Researcher: A site made of helices beside strands poses a mixed chemical problem: a binder must cover hydrophobic side chains while satisfying the charged and polar groups among them. Our target is a BolA family transcriptional regulator from Acetobacteraceae, with this sequence: MKRGDRIKAVLEDALHPSVLEIRDDSARHRHHAAMQTQAQQSRGPAQVGETHYHLHVVSSRFDGMKTLVRHRLVHDLLAEEFKTGLHALSLSLKGENQP

The starting binder is a nanobody: QVQLVESGGGMVQPGGSLRLSCAASGFTFSSYDMSWVRRAPGKGPEWVSTIYKHGNSMSYAESVEGRFTISRDNAKNTLYLQMNSLKPEDTALYYCAKLSENPYSDDDAYWGQGTQVTVSS

Modeller: The structures and outcomes here all come from a structure prediction model, and none is an experimental measurement. Residues are numbered sequentially along each chain, without an antibody scheme.

Researcher: What does Ser100→Gln do in the binder's CDR3 loop?

Modeller: The starting design has no reliable placement on the target, so Ser100 has no contacts to report. With glutamine it ranks about the same. The placement remains uncertain, and serine stays.

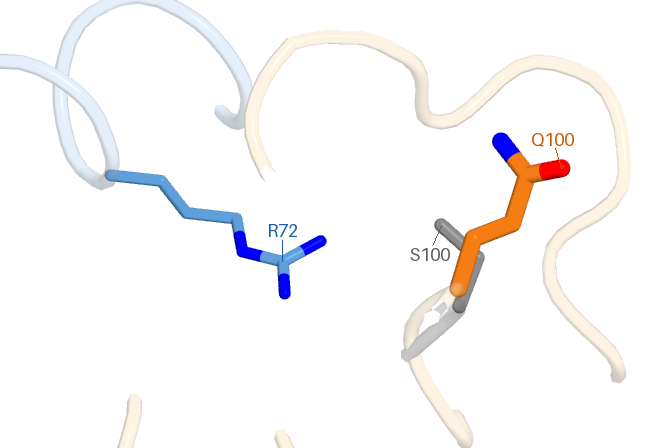
Ser100→Gln is shown with target Arg72, with the old side chain gray, the new one orange and target residues blue. Here and below, any dashes link polar atoms that lie close in one sampled model; the text counts only contacts that most of the models share.

Researcher: And Tyr104→Phe, in the same loop?

Modeller: Tyr104 also lacks defined partners. Removing its hydroxyl leaves predicted binding essentially unchanged and the pose unresolved, so the change is dropped.

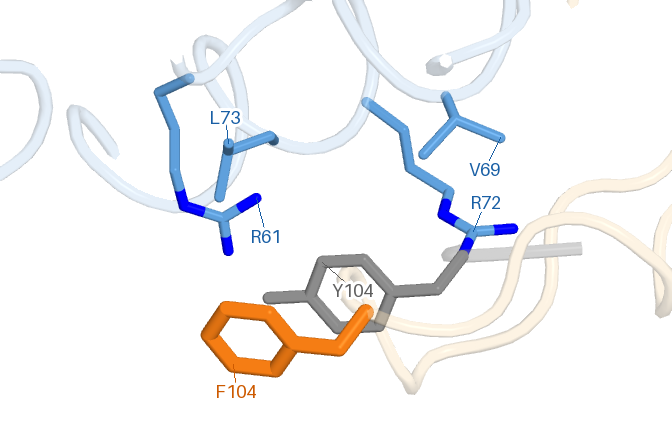
Tyr104→Phe is shown with target Arg61, Val69, Arg72 and Leu73.

Researcher: What about adding a negative charge to CDR3 with Asn102→Asp?

Modeller: No contacts can be assigned to Asn102 either. The design ranks level with the start, again without a dependable pose, and asparagine remains.

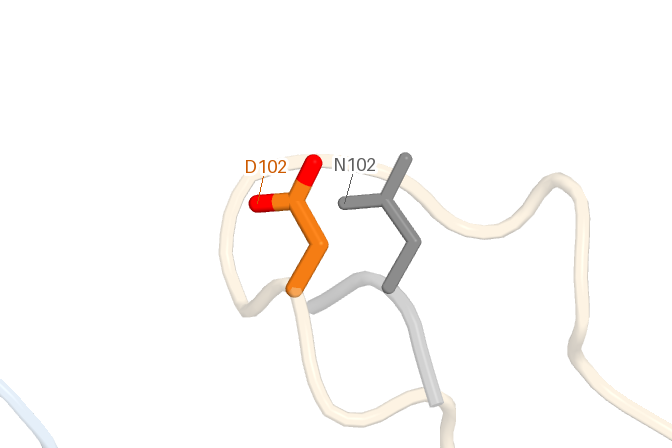
Asn102→Asp is shown with no target residue close enough to draw.

Researcher: Moving to CDR2, how does Tyr52→Ser fare?

Modeller: What Tyr52 touches is unknown. Serine is predicted to impair binding, and with neither design placed reliably, contacts cannot explain why. The start is still the best design so far.

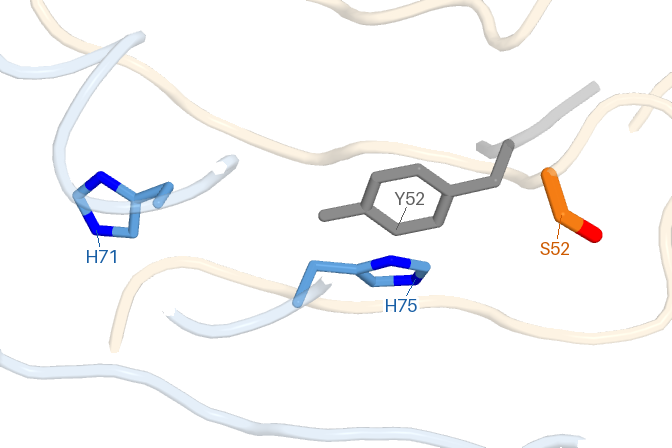
Tyr52→Ser is shown with target His71 and His75.

Researcher: And Tyr52→Leu?

Modeller: Replacing the same unplaced tyrosine, leucine makes the modelled interaction stronger and is carried forward. The binder now adopts a well-defined pose, with Leu52 against the target's helical residues His75 and Phe82. A medium-sized hydrophobic side chain may fit where tyrosine is too bulky and serine offers too little surface.

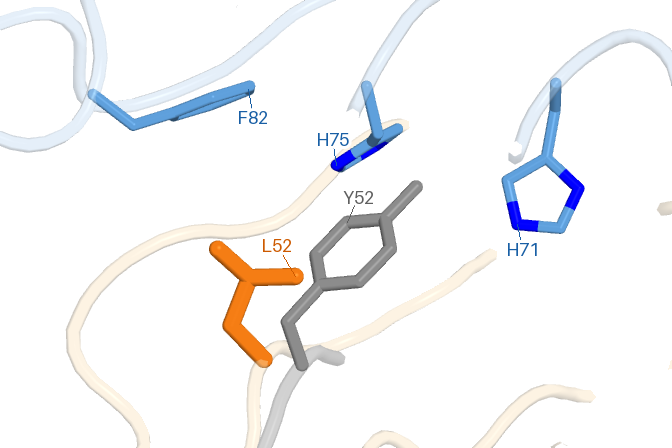
Tyr52→Leu is shown with target His71, His75 and Phe82.

Researcher: Building on Leu52, what happens with Met58→His in CDR2?

Modeller: Met58 forms backbone-to-backbone hydrogen bonds with target His87 and Leu89, where a loop becomes a strand, and rests against His87 and Ala88. The histidine design ranks about the same and is not kept. It preserves those contacts, suggesting that either side chain can cover this surface. Elsewhere, binder Ser57 gains contact with target His87 and the backbone of binder Asn102 bonds to target Arg72, while Leu52 loses target His75.

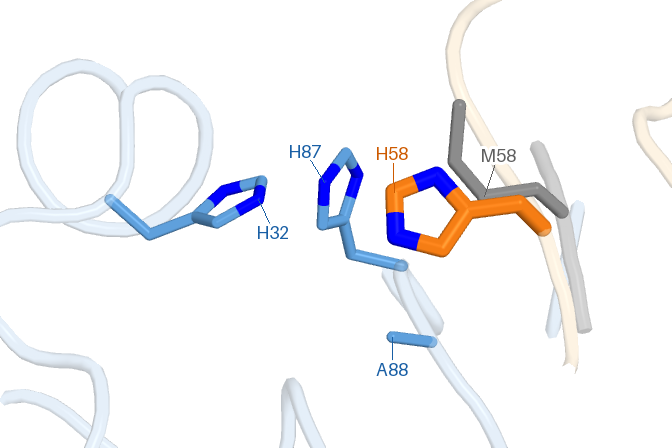
Met58→His is shown with target His32, His87 and Ala88.

Researcher: What about Met58→Arg?

Modeller: This replaces the same methionine lying along the target strand. The design is expected to be a much weaker binder, and its pose is no longer reliable. A long, positively charged side chain may be hard to accommodate against target His87 and Ala88.

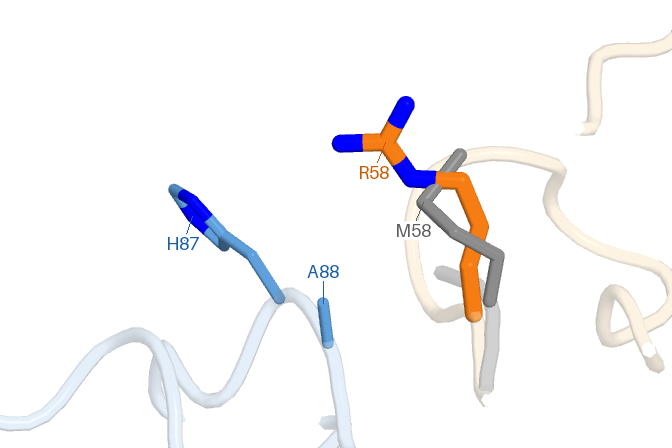
Met58→Arg is shown with target His87 and Ala88.

Researcher: Back in CDR3, what does Ser105→Gln do?

Modeller: Ser105 only grazes target Val69. Predicted binding hardly shifts, so serine stays. Glutamine just brushes target Arg72, which also gains a hydrogen bond from the backbone of binder Asn102. Both side chains probably sit too far toward the rim to matter much.

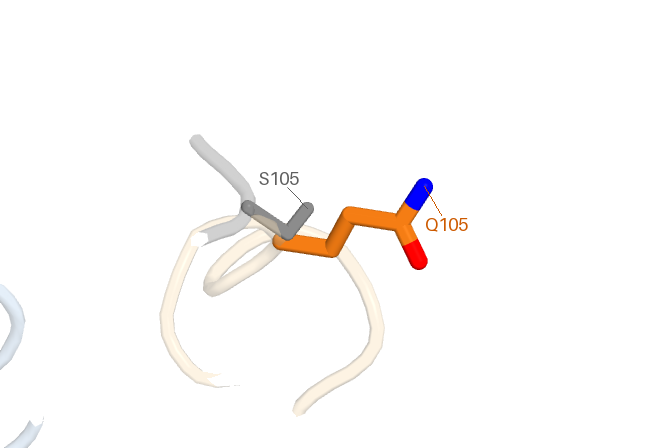
Ser105→Gln is shown with no target residue within drawing range.

Researcher: How about Ser57→Tyr in CDR2?

Modeller: Ser57 sits against target Phe82. With tyrosine the design ranks far worse and loses its defined placement. Aromatic rings can pack well together, but there may be no room for another ring here.

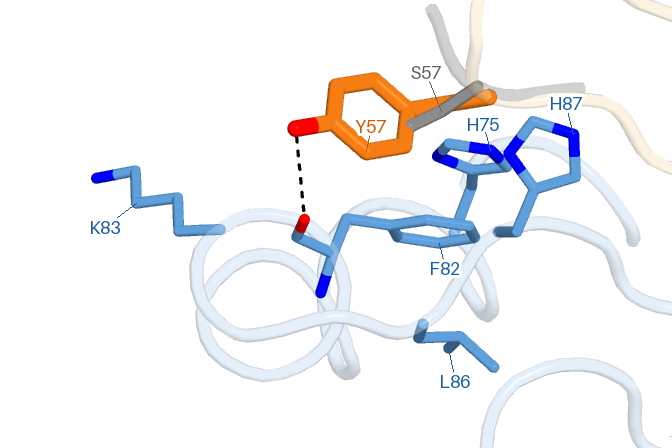
Ser57→Tyr is shown with target His75, Phe82, Lys83, Leu86 and His87.

Researcher: And Met58→Ala?

Modeller: Methionine supplies both backbone pairing and packing against target His87 and Ala88. The modelled interaction gets weaker with alanine. The backbone bonds survive but the packing disappears, and a new contact between binder Thr50 and target His75 apparently cannot compensate. This suggests that the side chain contributes in its own right.

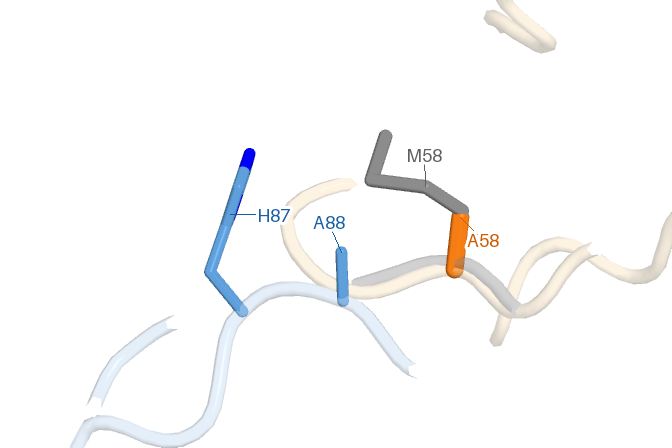
Met58→Ala is shown with target His87 and Ala88.

Researcher: What does Ser59→Asp do next door?

Modeller: Ser59 hydrogen-bonds to target His75 and nestles against both His75 and Leu89, between helix and strand. Aspartate is predicted to impair binding severely, and no trustworthy pose remains. The likely cost is stripping water from a charged group in a space suited to a small, neutral hydroxyl.

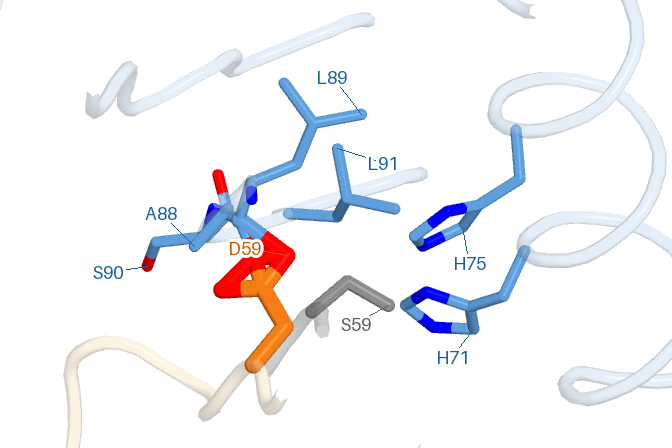
Ser59→Asp is shown with target His71, His75, Ala88, Leu89, Ser90 and Leu91.

Researcher: How does Ser57→Thr compare with the best design so far?

Modeller: It adds a methyl group to the serine beside target Phe82. The design ranks worse, and its placement becomes uncertain. Branching so near the backbone may crowd the site or disturb the loop's shape.

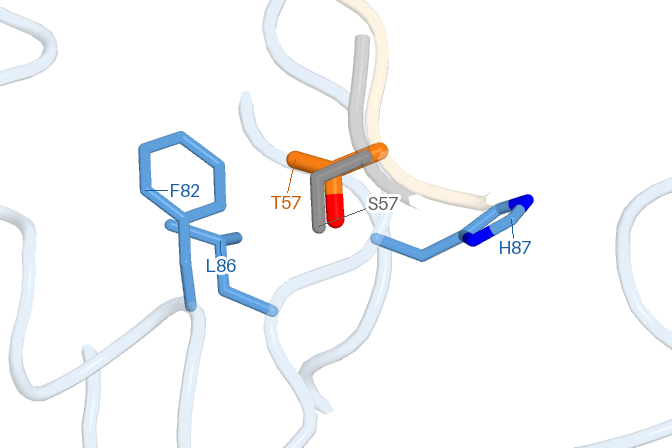
Ser57→Thr is shown with target Phe82, Leu86 and His87.

Researcher: And Asn56→Arg, also in CDR2?

Modeller: Asn56 hydrogen-bonds through its backbone to target His87. The arginine design is predicted to bind more tightly and becomes the best design so far. The backbone bond persists, and the backbone of binder Asn102 gains one to target Arg72. That bond also appears in designs whose ranking is unchanged, so the contacts do not clearly explain the gain.

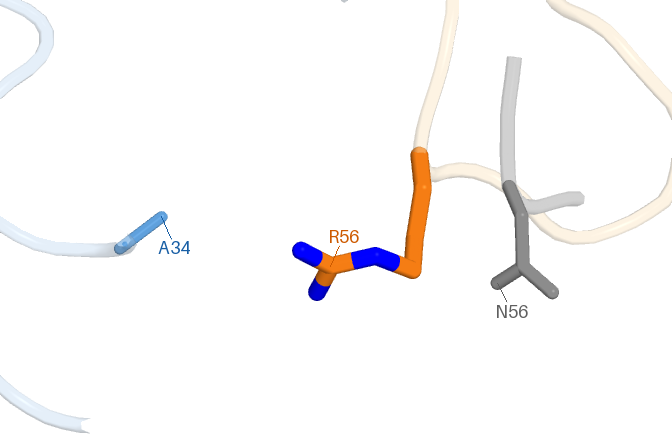
Asn56→Arg is shown with target Ala34.

Researcher: With Leu52 and Arg56 in place, what does Tyr104→Phe do?

Modeller: Here Tyr104 leans on target Leu73 and hydrogen-bonds to target Asp76. The modelled interaction is about as strong after the change, and tyrosine stays. Phenylalanine makes no consistent contact, which suggests that the tyrosine's contacts add little overall. An exposed hydrogen bond often merely replaces one to water.

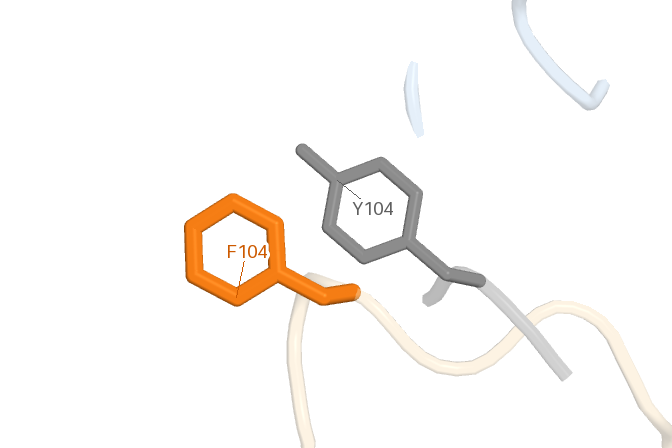
Tyr104→Phe is shown with the old binder laid onto the new pose and no target residue near enough to draw.

Researcher: What about Ser57→Leu?

Modeller: The serine still lies against target Phe82. Leucine makes the modelled interaction much weaker and leaves the pose unresolved. Together with tyrosine and threonine, this points to a size limit at position 57, even for a hydrophobic side chain beside a hydrophobic partner.

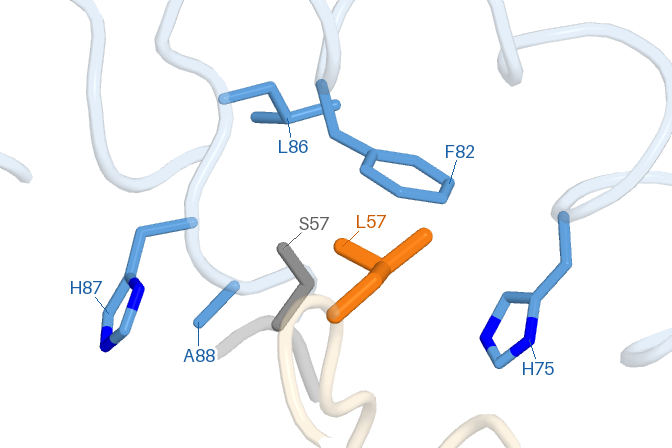
Ser57→Leu is shown with target His75, Phe82, Leu86, His87 and Ala88.

Researcher: How does Ala109→Asp fare in CDR3?

Modeller: Ala109 has no persistent contact with the target. The design ranks far better, and the change is kept. Asp109 forms a salt bridge with Arg72 on the target helix, and that charge pairing is probably the main reason.

The interface also adjusts elsewhere. Binder Val37 meets target Leu68, binder Thr50 meets target His75, and the backbone of binder Ser105 bonds to target Arg72. Meanwhile, binder Leu99 leaves target Leu68, and binder Tyr104 loses its hydrogen bond to target Asp76.

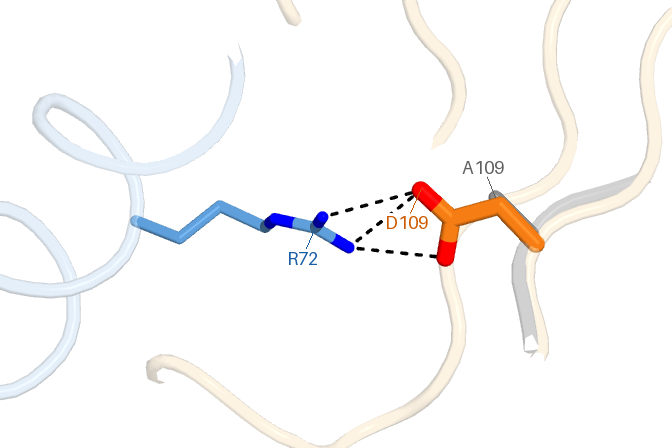
Ala109→Asp is shown with target Arg72.

Researcher: And Leu52→Gly in that design?

Modeller: Leu52 now rests against target Phe82. With glycine the design is predicted to bind far more weakly, so leucine stays. Gly52 only skims target His75, and target His71 loses its hydrogen bonds with binder Trp47 and Thr50, along with Thr50's packing. New contacts form from binder Ser57, Ser59 and Leu99 to target His75, Leu91 and Leu68, respectively, but seem not to make up the loss. Leucine probably both covers Phe82 and helps seat its neighbours.

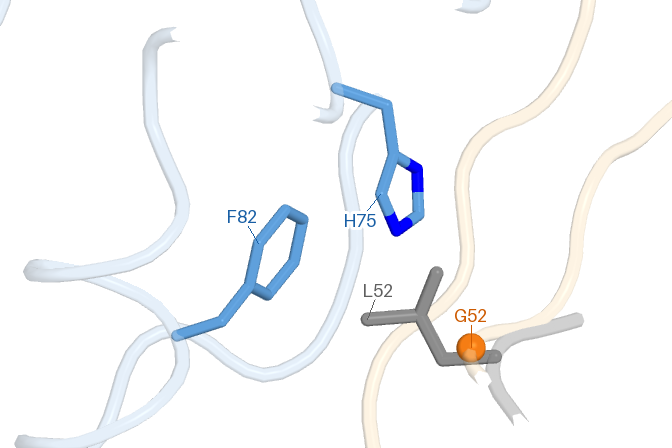
Leu52→Gly is shown with target His75 and Phe82.

Researcher: Which design is best overall?

Modeller: The one carrying Tyr52→Leu/Asn56→Arg/Ala109→Asp, which ranks far better than the start and has a confidently predicted interface. Its sequence is: QVQLVESGGGMVQPGGSLRLSCAASGFTFSSYDMSWVRRAPGKGPEWVSTILKHGRSMSYAESVEGRFTISRDNAKNTLYLQMNSLKPEDTALYYCAKLSENPYSDDDDYWGQGTQVTVSS

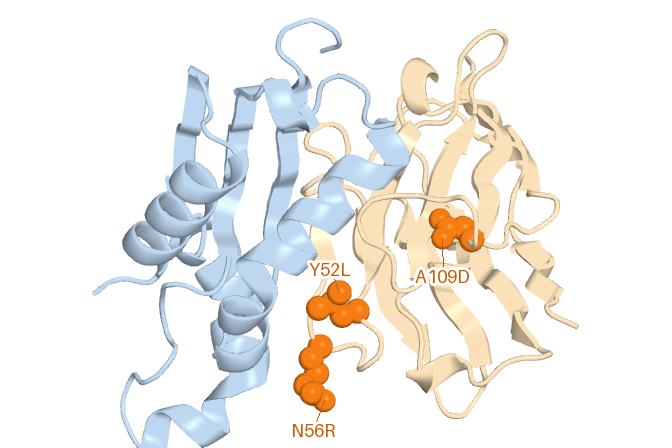
The whole complex is shown with the target pale blue, the binder pale orange and the side chains of Tyr52→Leu/Asn56→Arg/Ala109→Asp as orange spheres.

Researcher: So what does this target want from a binder?

Modeller: The predictions favor a binder that pairs with the target's strand while covering the adjacent helical surface. Binder Met58, Tyr60 and Glu62 make backbone hydrogen bonds along target His87, Leu89 and Leu91. The binder's framework residues Val37, Pro45, Trp47 and Trp111 surround target Leu68, while Trp47 and Thr50 hydrogen-bond to target His71. Apart from Met58, these roles rest on the modelled structure alone.

In CDR2, the predictions favor a medium-sized hydrophobic residue at 52, with leucine against target Phe82, and small, neutral serines at 57 and 59. Position 58 appears to need enough side chain to cover target His87 and Ala88, as methionine and histidine do. Arginine is preferred to asparagine at 56, for unclear reasons. In CDR3, they favor aspartate at 109 opposite target Arg72, while the substitutions at 104 and 105 make little difference.

The changes to avoid, by these predictions, are enlarging 57, shrinking 52 or 58 to a tiny residue, returning to tyrosine at 52, and placing arginine at 58 or aspartate at 59. Added charge seems most useful where it meets an opposite charge, and costly within the closely packed stretch along the strand.